Target, an AAA family ATPase from Actinomycetes: MHCVFLNGTVGVGKTSTADALADLLTIRGVPNAVIDLDWLRFAWPAPTGDPFNRRLELANLSAVIPNFRAGGTRLLVLAGVIEGTLQREEYEQVLDQLLVVRLEASPATVQHRLRRRHDPLDPSLDWHLDRAIELKAILSSADVDDAVLHTDGRDPRSVASAVLGVLEQQWPTSHIQMAAGDEVTQ

Starting design, a 68-residue minibinder: MVKYYGQLITEEAVALVEEIVALQKKVAAKKGIISELHYFRPRQLEGESDEAYEARLRKEIEELKKQL

Structure prediction before any mutation:
Amino acid sequence: MHCVFLNGTVGVGKTSTADALADLLTIRGVPNAVIDLDWLRFAWPAPTGDPFNRRLELANLSAVIPNFRAGGTRLLVLAGVIEGTLQREEYEQVLDQLLVVRLEASPATVQHRLRRRHDPLDPSLDWHLDRAIELKAILSSADVDDAVLHTDGRDPRSVASAVLGVLEQQWPTSHIQMAAGDEVTQ
Amino acid sequence: MVKYYGQLITEEAVALVEEIVALQKKVAAKKGIISELHYFRPRQLEGESDEAYEARLRKEIEELKKQL
């Protein structure tokens, strides 16, 4: 099973891009699944020393991967965050074939997308805005991505098409090329 | 053999991948457009020999040079 990890800061469009990529894969007849890693770690309370529940996320991911593989998934799309080499290595221990693609956008675009998603009176908005900028800087220096795509002014389908292009270039014999290698009546 | 973005590959392969990234950035700059792709580091395929990987990287370098 091959995996693409959509890396990026809060508000960069990882989930929208993952959904659009799954649609493109389905049209091409590629068995696929999408995991938003936030849904594997969103639990309260978080343990002391692990405020983002990264241990819980990895445990849940490790538990679900065999189910997707047994169900025939050929490409798994992950939306999440890799902030450093140690985190990348942890995912590589759980995942078979991993390609990390970072989605990039300007600070203005990231903040604009976040403000549109939040109630202006949401007490968490300032935290999300500050975290998005901090995390963007961390990811820019982390040097853990196999590819980087610019997303400013692009819709999720355009970005997903670019991700698919990188996947096809990396795995020419993979099931991403099923439309070329499978019996598809044209 | 060195560790490079979660791979154990030859030093020659590292140098070729770094040349590819540099060429990709030059191609984007020459086009004078907002390129979707900033860069992409091609990874060694499962079962691909070091020699085959290096040959594939050299071919990509030549393709990128044609765009300059």

The binder's third strand pairs with the target strand spanning Ala147 to His150. Around it, binder Phe40 rests against the helix carrying Val166, while binder Lys3, Glu36, Arg41 and Arg43 form salt bridges with Glu89, Arg154, Asp143 and Asp146, respectively. Throughout, residues numbered above 68 are the target's, and the others are the binder's.

All structures and binding effects here are computed predictions, not experimental measurements. Each step mutates the current lead, the best design so far.

## Step 1: Position 38

What does H38L do in the binder's pairing strand?

Result: It is expected to enhance affinity and becomes the current lead. Like histidine, leucine shares a backbone hydrogen bond with target Val148 and lies against Val148 and His150. Its hydrophobic side chain may suit that surface better. Binder Tyr39 also gains hydrogen bonds to Arg102 and Asp143.

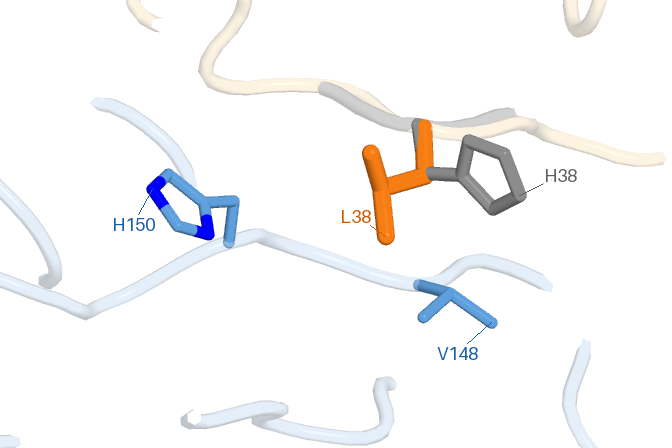
H38L, with the old side chain in gray, the new one in orange, and target Val148 and His150 in blue. Each close-up shows one of several predicted models, with close polar atoms joined by dashes; the description keeps to bonds found in a majority of the models.

## Step 2: Position 37

How does L37E fare in the preceding loop?

Result: It ranks far lower. Glutamate gains a salt bridge with target Arg102 and touches Val148, but gives up leucine's contact with Leu149. Binder Glu36 also loses its backbone bond to His150. The charge pair apparently cannot replace hydrophobic contact and backbone pairing.

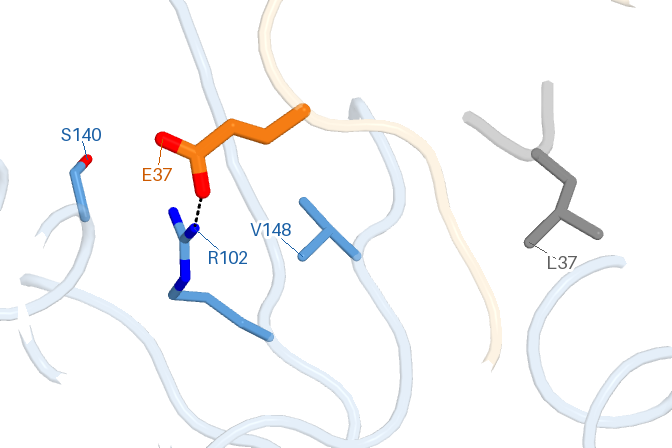
L37E near target Arg102, Ser140 and Val148, with the old binder laid onto the new pose.

## Step 3: Position 39

What follows when Y39N shortens a strand side chain?

Result: Predicted affinity falls. Asparagine keeps the backbone bond to target Val148, but loses tyrosine's hydrogen bonds to Arg102 and Asp143 and its packing against Asp143 and Val148. It is probably too short to span this patch.

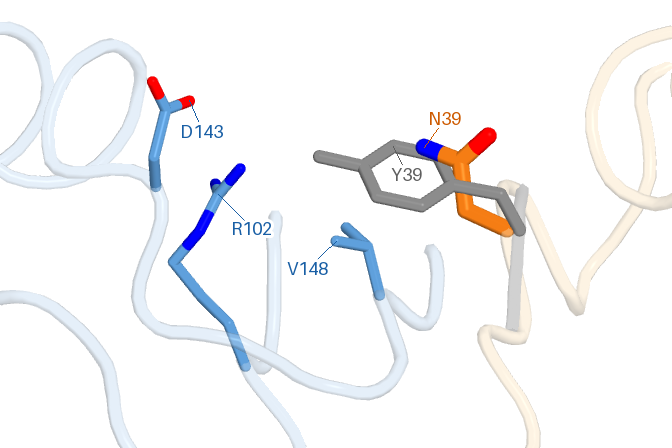
Y39N with target Arg102, Asp143 and Val148.

## Step 4: Positions 37 and 38

What is the effect of L37P+L38F?

Result: The pair ranks lower. Pro37 loses contact with target Leu149, and Phe38 touches His150 without keeping the backbone bond to Val148. Proline's constrained backbone may distort the pairing, though neither mutation is tested alone.

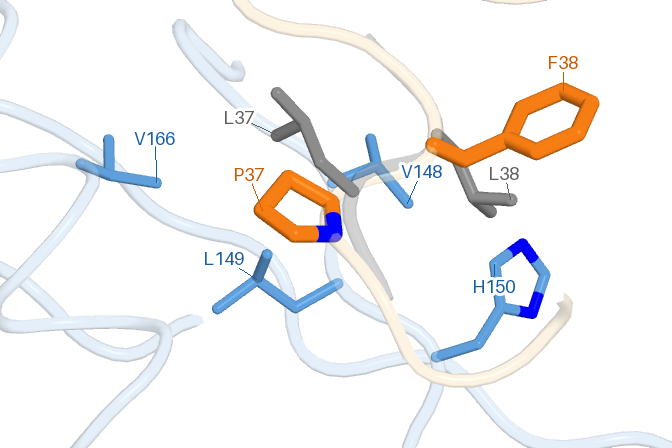
L37P+L38F with target Val148, Leu149, His150 and Val166.

## Step 5: Glycine at 35

Does removing a loop side chain with S35G matter?

Result: The ranking is essentially unchanged, and the current lead keeps serine. Both residues only graze target His150 and Arg154. Binder Ile34 loses its backbone hydrogen bond to Arg154, suggesting that this bond contributes little.

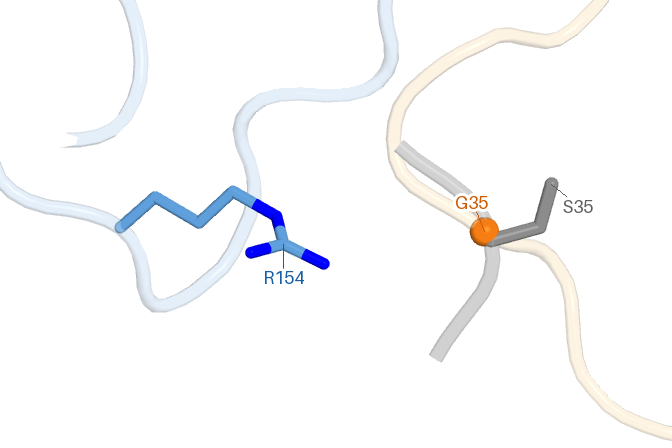
S35G beside target Arg154.

## Step 6: Tyrosine at 35

What about an aromatic ring there, with S35Y?

Result: It is expected to reduce affinity sharply. Tyrosine settles against target His150, but binder Glu36 stops packing against Arg154, and Ile34 again loses its bond. The bulky ring may displace the loop.

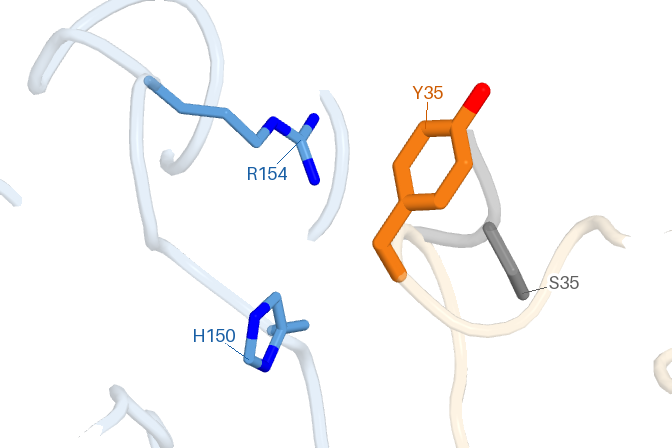
S35Y with target His150 and Arg154.

## Step 7: Position 3

How does K3Y, in the binder's first strand, compare?

Result: It ranks lower. Lysine lies against target Glu89 and forms a salt bridge with it, whereas tyrosine finds no lasting partner. A positive charge seems to suit this acidic stretch of helix.

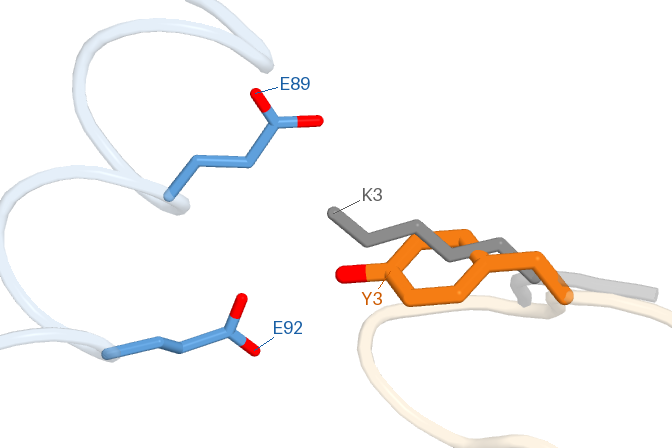
K3Y near target Glu89 and Glu92.

## Step 8: Positions 34 and 40

What happens when I34T+F40I alters loop and strand together?

Result: The pair ranks higher and joins H38L in the current lead. Thr34 makes no stable target contact, while Ile40 preserves phenylalanine's contacts with Ala147, Val166, Gln169 and Gln170. Elsewhere, binder Lys3 switches from Glu89 to Glu92, Tyr5 engages Arg88, and Tyr39 loses its side-chain hydrogen bonds. Isoleucine may fit better between strand and helix, but neither mutation can be credited alone.

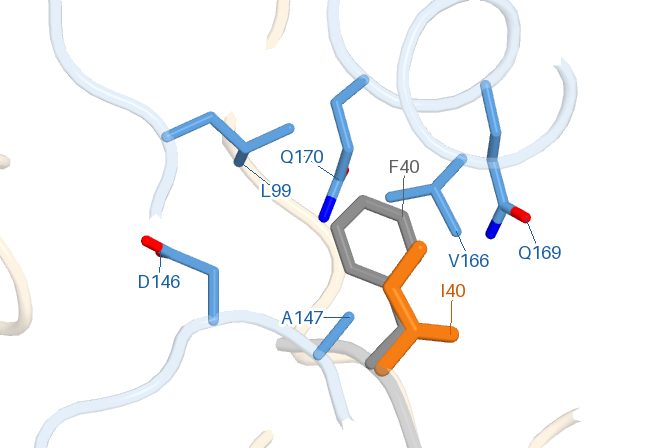
F40I among target residues including Ala147, Val166, Gln169 and Gln170.

## Step 9: Position 46

Does shortening an acidic loop residue with E46D make a difference?

Result: Predicted affinity stays about level, and the mutation is not kept. Glutamate has no persistent target contact and aspartate only brushes Thr173, consistent with a peripheral position.

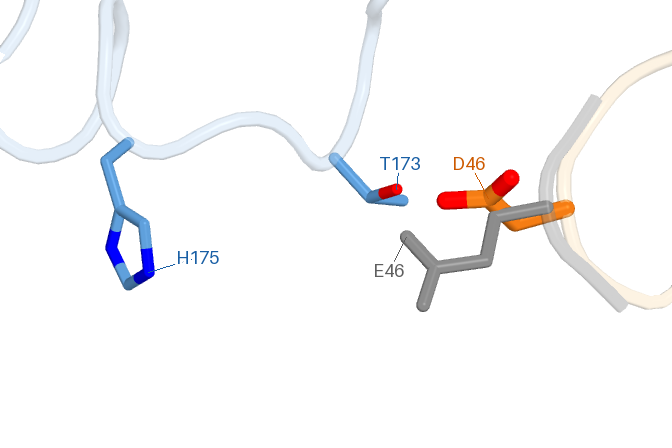
E46D near target Thr173 and His175.

## Step 10: Position 6

What comes of adding a long, charged loop side chain with G6R?

Result: The design ranks much lower. Glycine's backbone hydrogen bond to target Glu92 disappears, and arginine gains no stable contact. Binder Lys3 loses its salt bridge, and Tyr5 loses its bond to Arg88 and contact with Val144. The loop may depend on glycine's small size or flexibility.

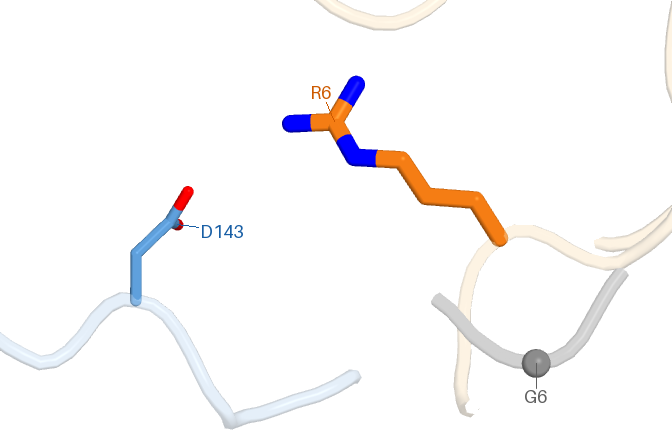
G6R with target Asp143, the old binder laid onto the new pose.

## Step 11: Aspartate at 35

How does the loop respond to a negative charge, S35D?

Result: This is expected to reduce affinity. Aspartate, like serine, hardly reaches target His150. Binder Ile33 gains contact with His150 and Ile40 loses contact with Gln169, but these shifts do not clearly explain the drop.

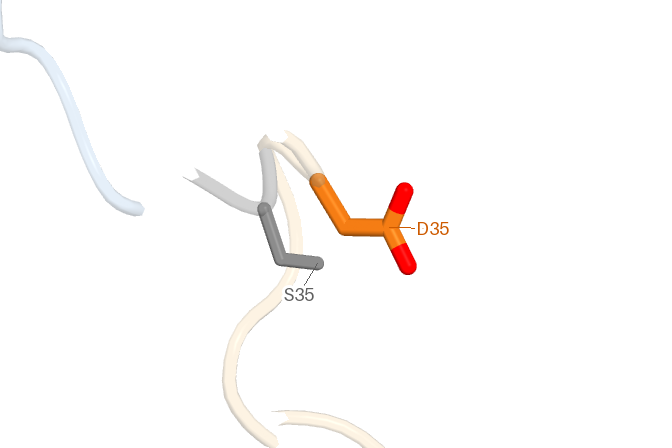
S35D, with no target residue close enough to be drawn.

## Step 12: Position 45

What does L45Y do in the loop beyond the pairing strand?

Result: It is expected to enhance affinity and is carried forward. Leucine touches only target Pro172. Tyrosine keeps that contact, adds His175 and hydrogen-bonds to the Gln169 backbone, so its ring and hydroxyl both appear useful. Binder Tyr39 also regains its bonds to Arg102 and Asp143, while Tyr5 loses some contact with Asp143.

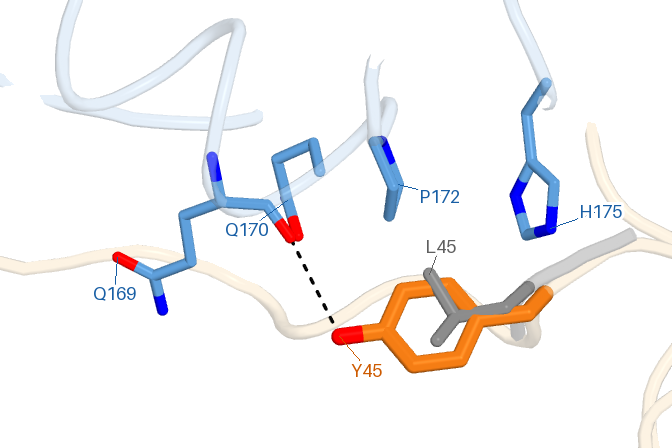
L45Y with target Gln169, Gln170, Pro172 and His175.

## Step 13: Positions 5 and 33

How do the two loop mutations Y5R+I33G fare?

Result: They rank far lower. Arg5 keeps tyrosine's hydrogen bonds but loses its packing against target Val144 and Asp145, and brings a positive charge close to Arg88. Position 33 only skims His150 before and after. Lost packing and repulsion are plausible causes, though Gly33 could also loosen its loop.

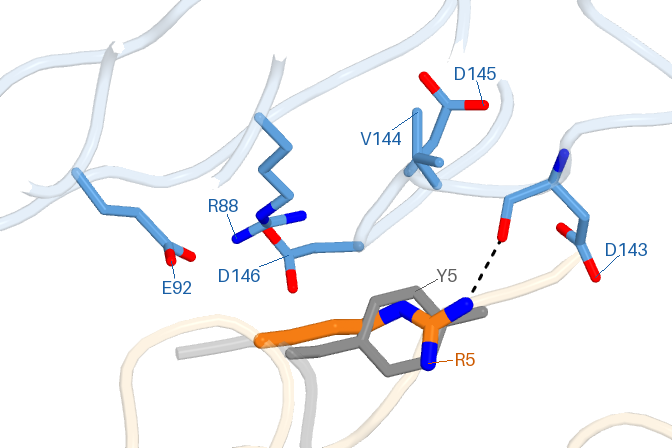
Y5R among target residues including Arg88, Asp143, Val144 and Asp145.

## Step 14: Positions 36 and 38

What if E36W+L38Q puts a ring in the loop and an amide in the strand?

Result: Modelled affinity drops steeply. Trp36 adds contacts with target Ser158 and Val159 but forfeits the Arg154 salt bridge. Gln38 loses leucine's contact with Glu104, and binder Tyr39 loses its side-chain hydrogen bonds. Backbone pairing survives, which points to side-chain chemistry without singling out either mutation.

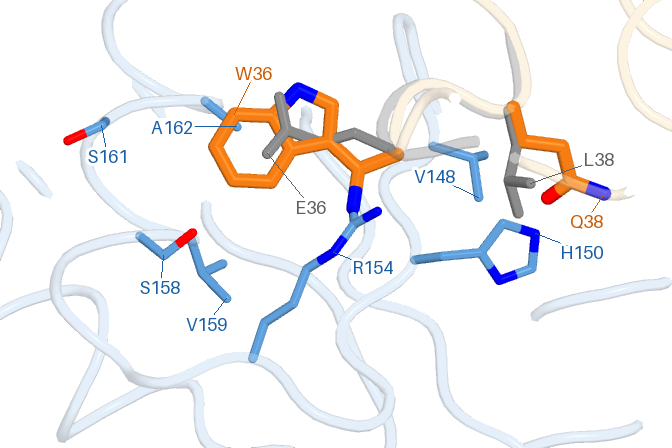
E36W+L38Q with target residues including Val148, His150, Arg154, Ser158 and Val159.

## Step 15: Positions 36 and 42

What happens when E36K+P42A reverses a charge and replaces a loop proline?

Result: The variant ranks far lower and cannot be placed reliably on the target. In the current lead, Glu36 pairs with target Arg154, while Pro42 scarcely meets Gln170. Lysine may repel Arg154 and alanine may relax the loop, but the effects cannot be separated.

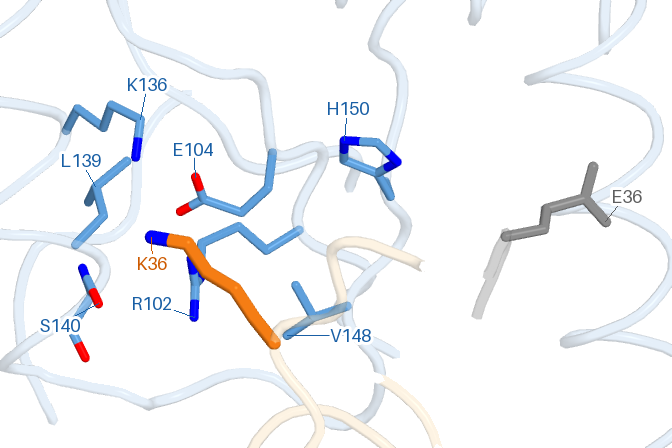
E36K laid onto the earlier design's pose, with target residues including Arg102, Glu104, Val148 and His150.

## The final design and what the target favors

The best design carries I34T+H38L+F40I+L45Y, ranks far higher than the start and has a confidently predicted interface.

Final sequence: MVKYYGQLITEEAVALVEEIVALQKKVAAKKGITSELLYIRPRQYEGESDEAYEARLRKEIEELKKQL

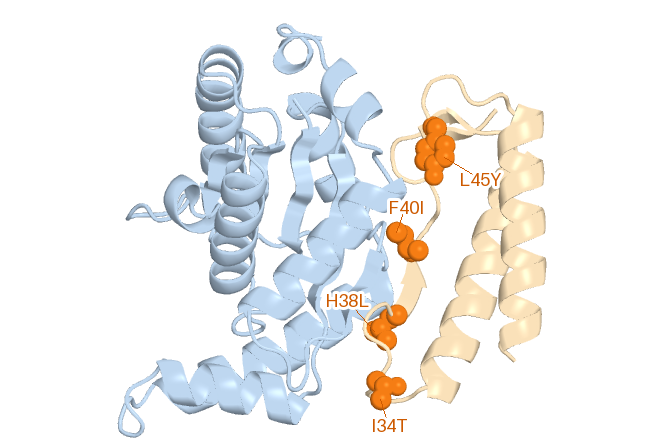
The final complex, with the target in pale blue, the binder in pale orange and side chains that differ from the start as orange spheres.

The predictions favor a binder whose backbone pairs with target His150, Val148 and Asp146 through positions 36, 38 and 41. Along this stretch they favor glutamate at 36 facing Arg154, leucines at 37 and 38, tyrosine at 39, and a hydrophobic residue at 40, where isoleucine is tested only alongside Thr34. Binder Arg41 and Arg43 meet the target's acidic loop, though neither is varied.

On the flanks, the preferred pattern is a positive charge at 3, tyrosine at 5, glycine at 6, and tyrosine at 45 reaching Pro172 and His175. Position 35 does best small and uncharged.

The predictions disfavor disturbing the backbone pairing or replacing Leu37 with an acid. Judging from paired mutations, they also disfavor removing the acid at 36 or placing positive charge beside target Arg88 or Arg154.